Side-chain edits in a minibinder against a DUF4269 protein

The target was a DUF4269 domain-containing protein from Alkalibacillus.

Target sequence: MFDSLLALKKGSPYQRRAYEAIQKLGVLDELASYDPIVCGTIPLNVHDGDSDLDIIFYVHDLDDFARRLSEAYQSFKSFSLKTIEVKGSAVVKANFYAYGFEFELFGMNQLTTRQNAYLHMMVEAHILMDHPEFMEDVRHLKREGFTTEAAFCECLGLDYQNPFERLKDYGEEHNYI

Starting binder sequence: QSSSSSVNLKDMLKRFKAARGGLSDEEFRRFLKKPAKELENAYNFGGDLREVAERAIERLRAQ

This is the structural model for those sequences.
């Protein structure tokens, strides 16, 4: 099973700096009760120089979570917090700069292992295990304007209209998720 | 409720590339950071992928 935090700790110099930034922020300890998972492209080593550090959370009380995020992080550079309404549910998202990285903290009322950010990261990690050469191909396609998911679809030769949905389907077909 | 989900993001990605103009790789990547994140968020939260993608193309053309 892919472990994103371990991948950062054992990874490239950039990945290790991201690990240290997360440790210095203390977010995984401070918000442990929300079952945090680090997600995104940096743990996969397919990031570019402007990629965020994404952390997802399982949250029952979004108003309380928003208050806790503000109390803990509002003093960091460029702090912003939004509540986003989607089809009968809400999400809280906070962004700020700390320790050389832009953090995006994201909470919703869903187990972190069932959130799309986690599922996509797991699918992409398995693809990279089976096709290590795709790492450079994905980076190359992203420079040409592809999103991460579209780049993986192109590398796999998949026919898609919505690469987010298609890549998730691929992961289900292959029992990656 | 499932949407009529045929947003054709592959075509939208081609339109991003066509709208690049004379931007360097670095400039283009920087321009794409926000739109790429907005698309990801719209997918994750059930937002309007087409609206987000169209808005991003308009911003790029305004360069």
């Amino acid at each position: 099973m892919f472990d994103s935090l371990l991948a950062l700790k054992k990874g490239s110099p950039y990945q290790r700096r991201a690990y240290e930034a997360i440790q210095k922020l203390g977010v995984l300890d401070e918000l442990a009760s929300y079952d945090p998972i680090v997600c995104g492209t940096i743990p996969l080593n397919v990031h570019d120089g402007d990629s965020d550090l994404d952390i997802i959370f399982y949250v029952h009380d979004l108003d309380d979570f928003a208050r806790r995020l503000s109390e803990a992080y509002q003093s960091f550079k460029s702090f912003s917090l939004k509540t986003i309404e989607v089809k009968g549910s809400a999400v809280v998202k906070a962004n700020f700069y700390a320790y050389g990285f832009e953090f995006e903290l994201f909470g919703m009322n869903q187990l972190t292992t069932r959130q799309n950010a986690y599922l996509h990261m797991m699918v992409e990690a398995h693809i990279l295990m089976d096709h290590p050469e795709f790492m450079e191909d994905v980076r190359h396609l992203k420079r040409e304007g592809f999103t991460t998911e579209a780049a993986f679809c192109e590398c796999l030769g998949l026919d898609y209209q919505n690469p987010f949905e298609r890549l998730k389907d691929y992961g289900e077909e292959h029992n990656y998720i | 409720q499932s949407s009529s989900s045929s947003v054709n993001l592959k075509d939208m990605l081609k339109r991003f590339k066509a709208a690049r103009g004379g931007l360097s790789d670095e400039e283009f990547r920087r321009f794409l950071k926000k739109p790429a994140k907005e698309l990801e968020n719209a997918y994750n939260f059930g937002g309007d992928l087409r609206e987000v993608a169209e808005r991003a193309i308009e911003r790029l053309r305004a360069q």

Every structure and outcome described here came from a model's prediction, and none was measured in an experiment.

With S6T, binding was expected to stay about level with the starting design, which remained the parent sequence. Serine and threonine in this binder loop both only grazed target Q161, so the added methyl group apparently had little to act on.

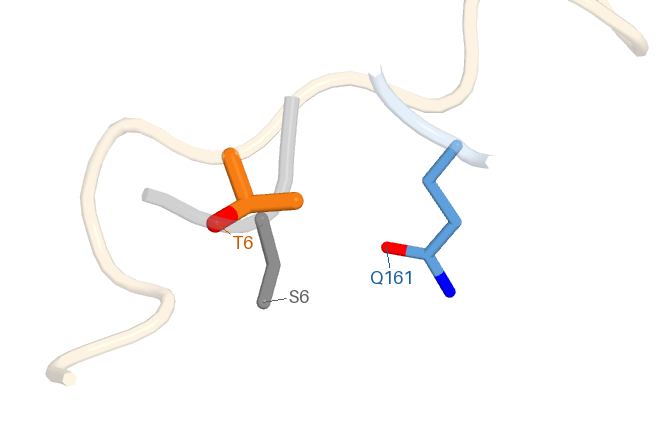
Binder edit S6T beside target Q161, with the old side chain gray, the new one orange and the target residue blue. Throughout, dashed lines are the polar contacts of just the one model drawn; the text counts only contacts that most of the models share.

V7F left the binder's predicted hold on the target far tighter, and the variant became the parent sequence. Like valine, the loop phenylalanine only brushed target Q161 and N162, so its own contacts did not explain the gain. Nearby, binder L9 traded target N162 and F164 for Y160, and binder L13 reached target G145, suggesting that helix 1 had settled differently.

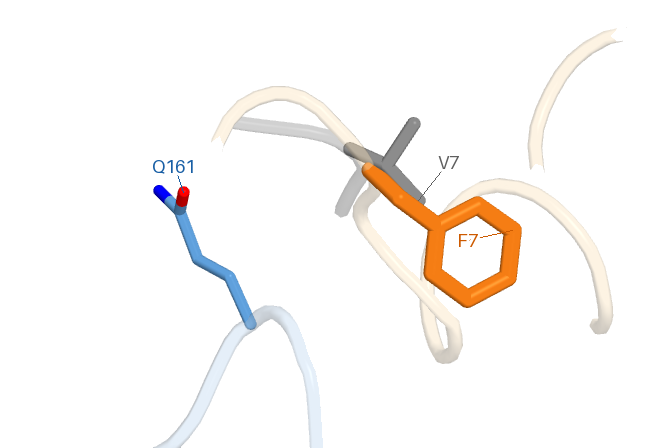
Binder edit V7F beside target Q161.

Incorporating N8P+E40F was predicted to reduce affinity greatly, and both edits were dropped. Proline loosened the loop's contact with target Q161. In helix 2, binder E40 had hydrogen-bonded to the backbone and side chain of target T148. Phenylalanine could not, and lay against target N116, A117, H120, E149 and F164 in a shifted pose. Either the lost bonds or the stiffer loop could have been responsible.

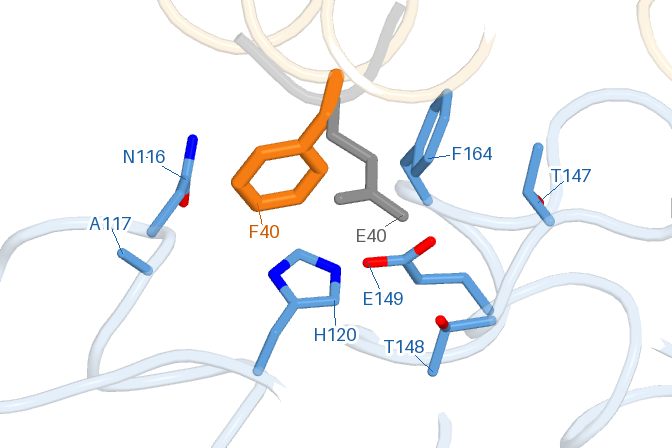
Binder edit E40F among target N116, A117, H120, T148, E149 and F164.

For S3G+L9I+L32F, computed binding deteriorated sharply, and the parent sequence stood. Binder S3, in the loop, had no lasting contact, while L32 in helix 2 had rested on target G145. Binder L9 in helix 1 had lain against target Y160 and P163, with a backbone hydrogen bond to Q161. The variant could not be placed reliably, leaving no new contacts to explain the loss.

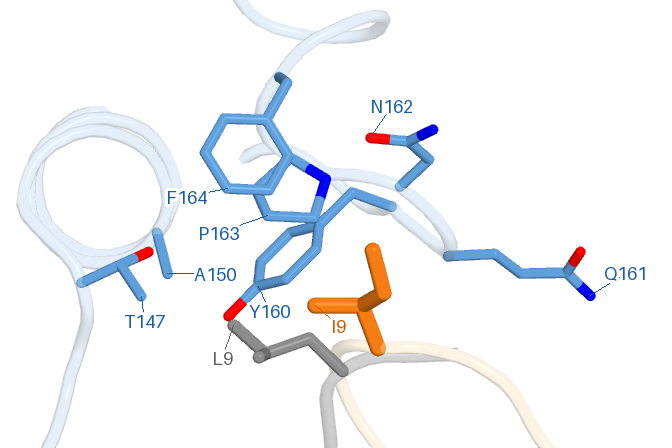
Binder edit L9I with target Y160, Q161, P163 and their neighbors.

When S4K+K17R was introduced, the modelled complex was tighter, and both edits were kept. Binder S4 in the loop had hydrogen-bonded to target N162 and E165, whereas lysine found no stable partner. Neither residue at position 17 in helix 1 engaged the target steadily. Binder A36 gained contact with target T147, but the edited residues offered no direct explanation.

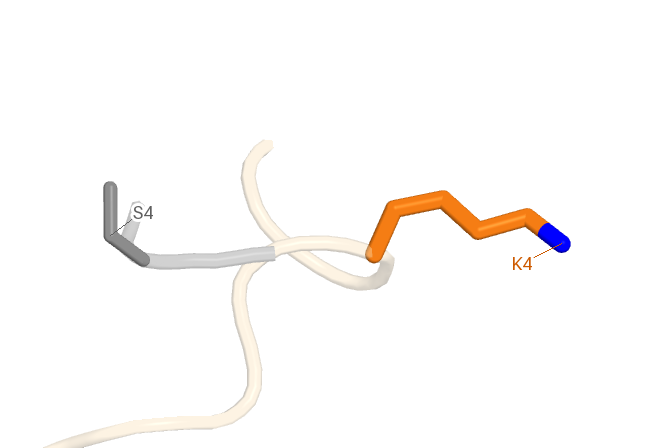
Binder edit S4K, with the old binder laid onto the new pose and no target residue close enough to draw.

With N8S+M12L+N41M, binding was expected to decrease relative to the parent sequence, so the variant was set aside. Methionine at position 41 in helix 2 found a nonpolar partner in target F106, but serine largely gave up the loop's contact with target Q161. Position 12 in helix 1 stayed out of the interface. The pose moved and binder L13 left target G145 and F146, losses that perhaps outweighed the new packing.

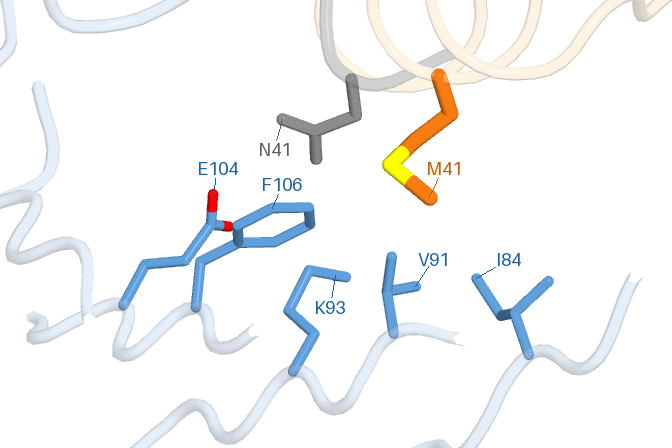
Binder edit N41M near target I84, V91, K93, E104 and F106.

L9I+L39F left the predicted hold far looser and was discarded. Binder L9 had sat against target Y160 and P163, and binder L39 in helix 2 against target T147 and F164. No dependable pose emerged, as with the earlier variant containing L9I. This cast suspicion on isoleucine, which branches close to the backbone, although the bulkier ring at position 39 could also have interfered.

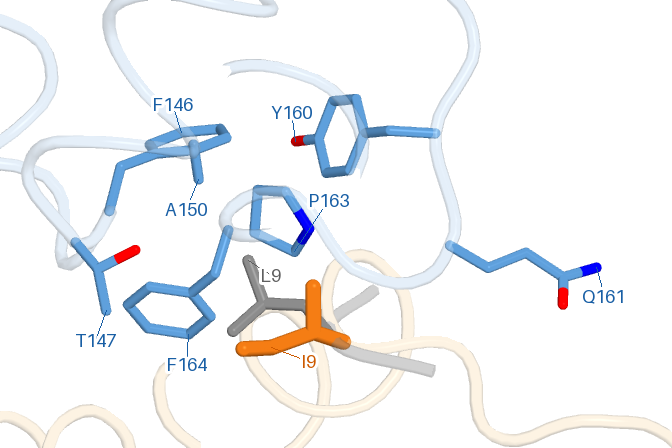
Binder edit L9I with target F146, Y160, Q161, P163 and their neighbors.

Incorporating K37M was predicted to cut affinity severely, and lysine stayed. From helix 2, binder K37 had formed salt bridges with target D52, D54 and E104. Methionine, of similar length but uncharged, merely skimmed target D50 and D52. Because the edit came alone, it gave good grounds to infer that this acidic patch needed a positive partner.

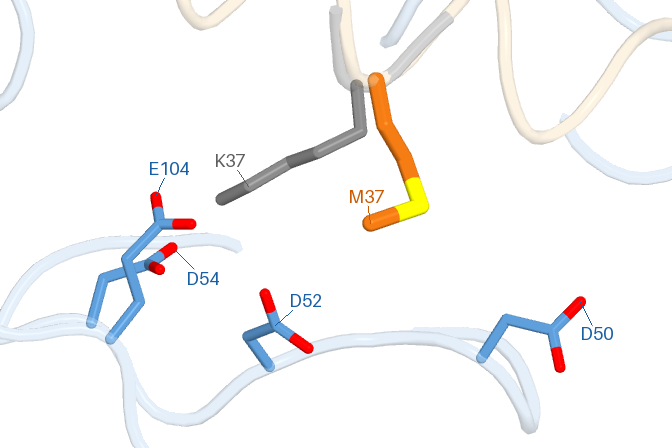
Binder edit K37M facing target D50, D52, D54 and E104.

For N8H+K10F+E40N, modelled binding deteriorated greatly, and nothing was carried forward. Binder N8 had leaned on target Q161, binder K10 in helix 1 had paired with target E154 while lying along Y160, and binder E40 had touched target F164. Phenylalanine could not preserve the salt bridge, a plausible cost, but without a trustworthy pose the cause remained open.

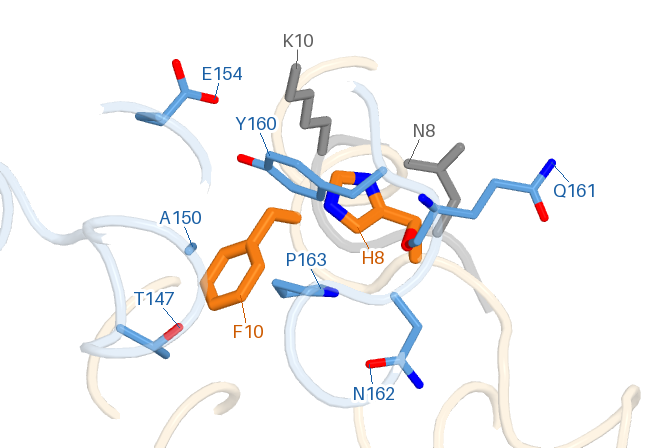
Binder edits K10F and N8H with target E154, Y160, Q161 and their neighbors.

When L9F+K10W+E40I was introduced, the predicted complex was much weaker, and the parent sequence was retained. Binder F9 kept leucine's contacts and added target F146 and A150. Binder W10 spread over target F146, E154 and Y160 and bonded to the Y160 backbone, but the salt bridge was gone. Binder I40 still met target F164, while binder A36 and L39 lost target T147. The extra aromatic packing apparently could not make up for these losses.

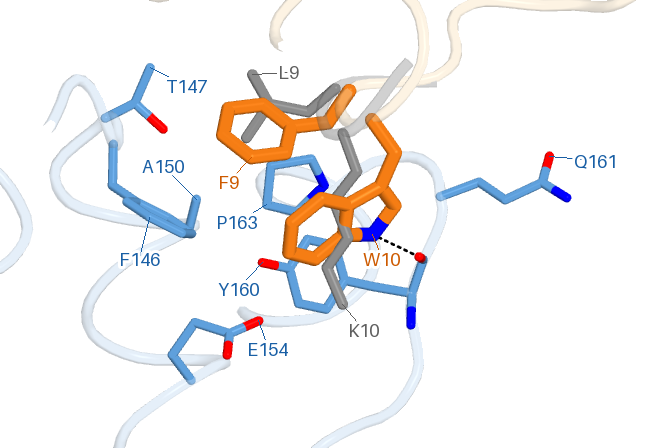
Binder edits L9F and K10W with target F146, A150, E154, Y160 and P163.

With L49I, binding was expected to fall far below that of the parent sequence, so leucine remained. Binder L49 in helix 3 had rested against target F164, whereas isoleucine only grazed target N162. The pose shifted, and helix 1 lost contacts with target G145 and F146. Since the two side chains are isomers, shape probably mattered more here than hydrophobicity alone.

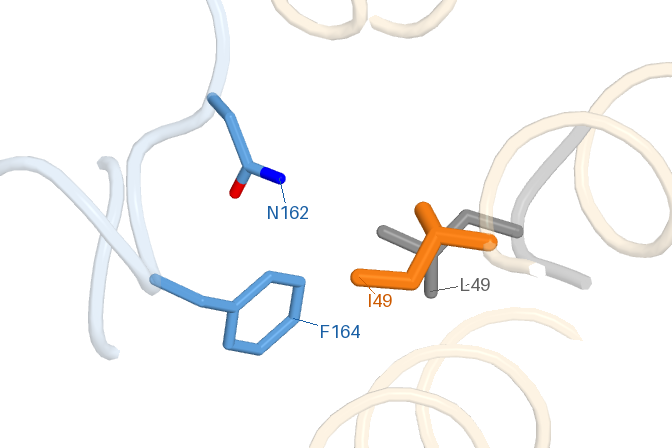
Binder edit L49I near target N162 and F164.

N8D+K33R+P35V left the computed hold tighter and became the parent sequence. Binder D8 kept its packing against target Q161 and added a hydrogen bond to it. In helix 2, binder K33 had bridged to target D48 and D50. Arginine kept D50 and also lay against target R143, bonding to its backbone, as suits a broad group of hydrogen-bond donors. Position 35, in the same helix, had no steady contact before or after. The polar additions may have helped, though no edit was isolated.

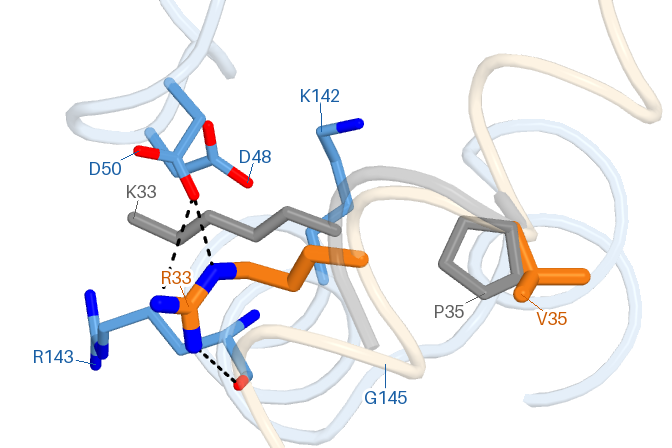
Binder edits K33R and P35V with target D48, D50, K142, R143 and G145.

Incorporating S5M+F7Y+E40Y was predicted to reduce affinity steeply, and the variant was dropped. In the loop, position 5 still only brushed target Q161, while Y7 lost the contact that F7 had made with target N162. Binder Y40 exchanged glutamate's hydrogen bonds to target T148 for bonds to H120 and the A117 backbone. The pose moved, and binder D8 and L9 lost their bonds to target Q161, suggesting that the new contacts came at the expense of existing ones.

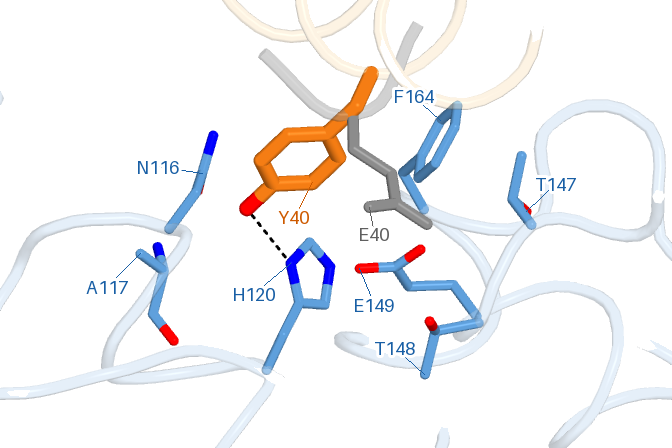
Binder edit E40Y among target A117, H120, T148, E149 and F164.

For K4N+L9F+F45R, predicted binding improved, and all three edits entered the parent sequence. Binder N4 made a backbone hydrogen bond to target N162, and binder F9 again added target F146 and A150. In helix 2, R45 covered target I84, V91 and F106 as phenylalanine had and also reached V86, presumably using its long side chain. No single edit could be credited, but the result suggested that the earlier loss with L9F owed more to K10W or E40I.

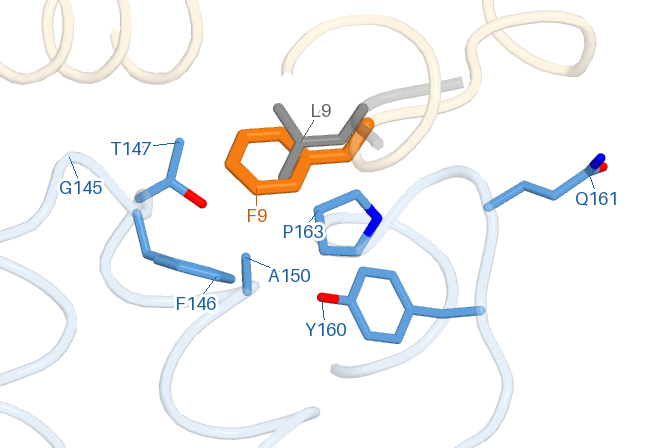
Binder edit L9F among target F146, A150, Y160, Q161 and P163.

When F9W+L39E+E40V was introduced, the modelled complex was far weaker, and the edits were rejected. Binder W9 touched target T147 but lost F146, A150 and Y160, perhaps because it was too large. Binder E39 lost target T147 and placed a charge beside the nonpolar F164. Binder V40 kept its packing but gave up the hydrogen bonds to target T148. Any of these changes could have contributed.

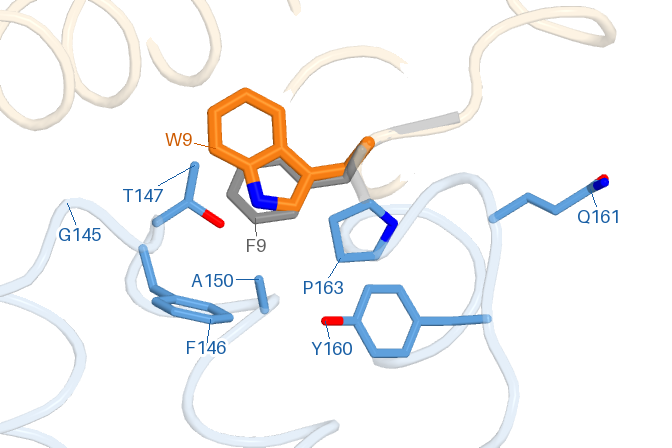
Binder edit F9W among target F146, T147, A150, Y160 and P163.

With Q1F, binding was expected to stay roughly level, and the parent sequence was unchanged. The binder's terminal glutamine had no regular partner, whereas phenylalanine lay against target K87. A contact at the tip of a presumably mobile loop seemed to add little.

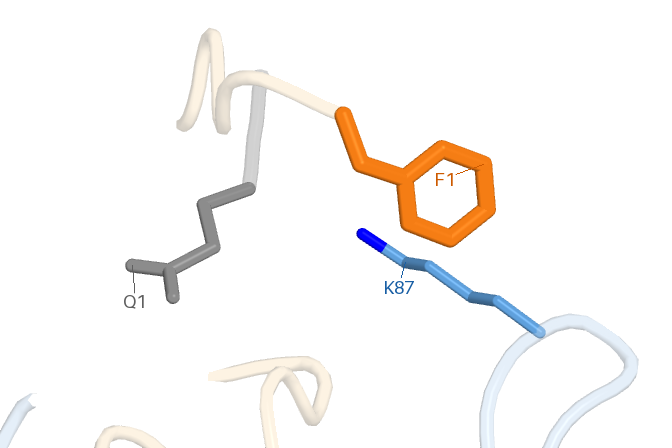
Binder edit Q1F beside target K87, with the old binder laid onto the new pose.

The best design was the one reached with K4N+L9F+F45R, which differed from the start by S4N+V7F+N8D+L9F+K17R+K33R+P35V+F45R. It was predicted to bind far better than the starting design, with a confidently modelled interface.

Final binder sequence: QSSNSSFDFKDMLKRFRAARGGLSDEEFRRFLRKVAKELENAYNRGGDLREVAERAIERLRAQ

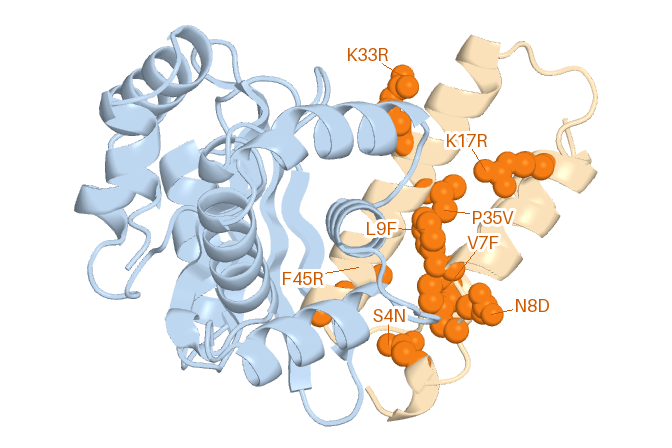
The whole final complex, with the target pale blue, the binder pale orange and the side chains that differ from the start as orange spheres.

The predictions favored a closely fitted nonpolar center. At binder position 9, leucine or phenylalanine suited the target surface around F146, Y160 and P163, while leucines at 39 and 49 suited target F164. Phenylalanine at loop position 7 gave a large predicted gain on its own. Around this center, the predictions favored positive side chains facing acids: binder K37 near target D52 most clearly, and, with less certainty, binder K10 near target E154 and binder R33 near target D50. Binder D8 suited target Q161, and position 45 accepted phenylalanine or arginine against the target's strands. Binder Y43 lay against target N116, H120, F164 and E165, but was never varied.

The clearest things to avoid were removing the charge at binder position 37 and placing isoleucine at 49. Isoleucine or tryptophan at 9, aromatic residues at 10, and replacements of L39 or E40 all accompanied large predicted losses, though always alongside other edits. On that evidence, the predictions favored keeping binder E40 and its hydrogen bonds to target T148, despite the like charge of target E149 nearby.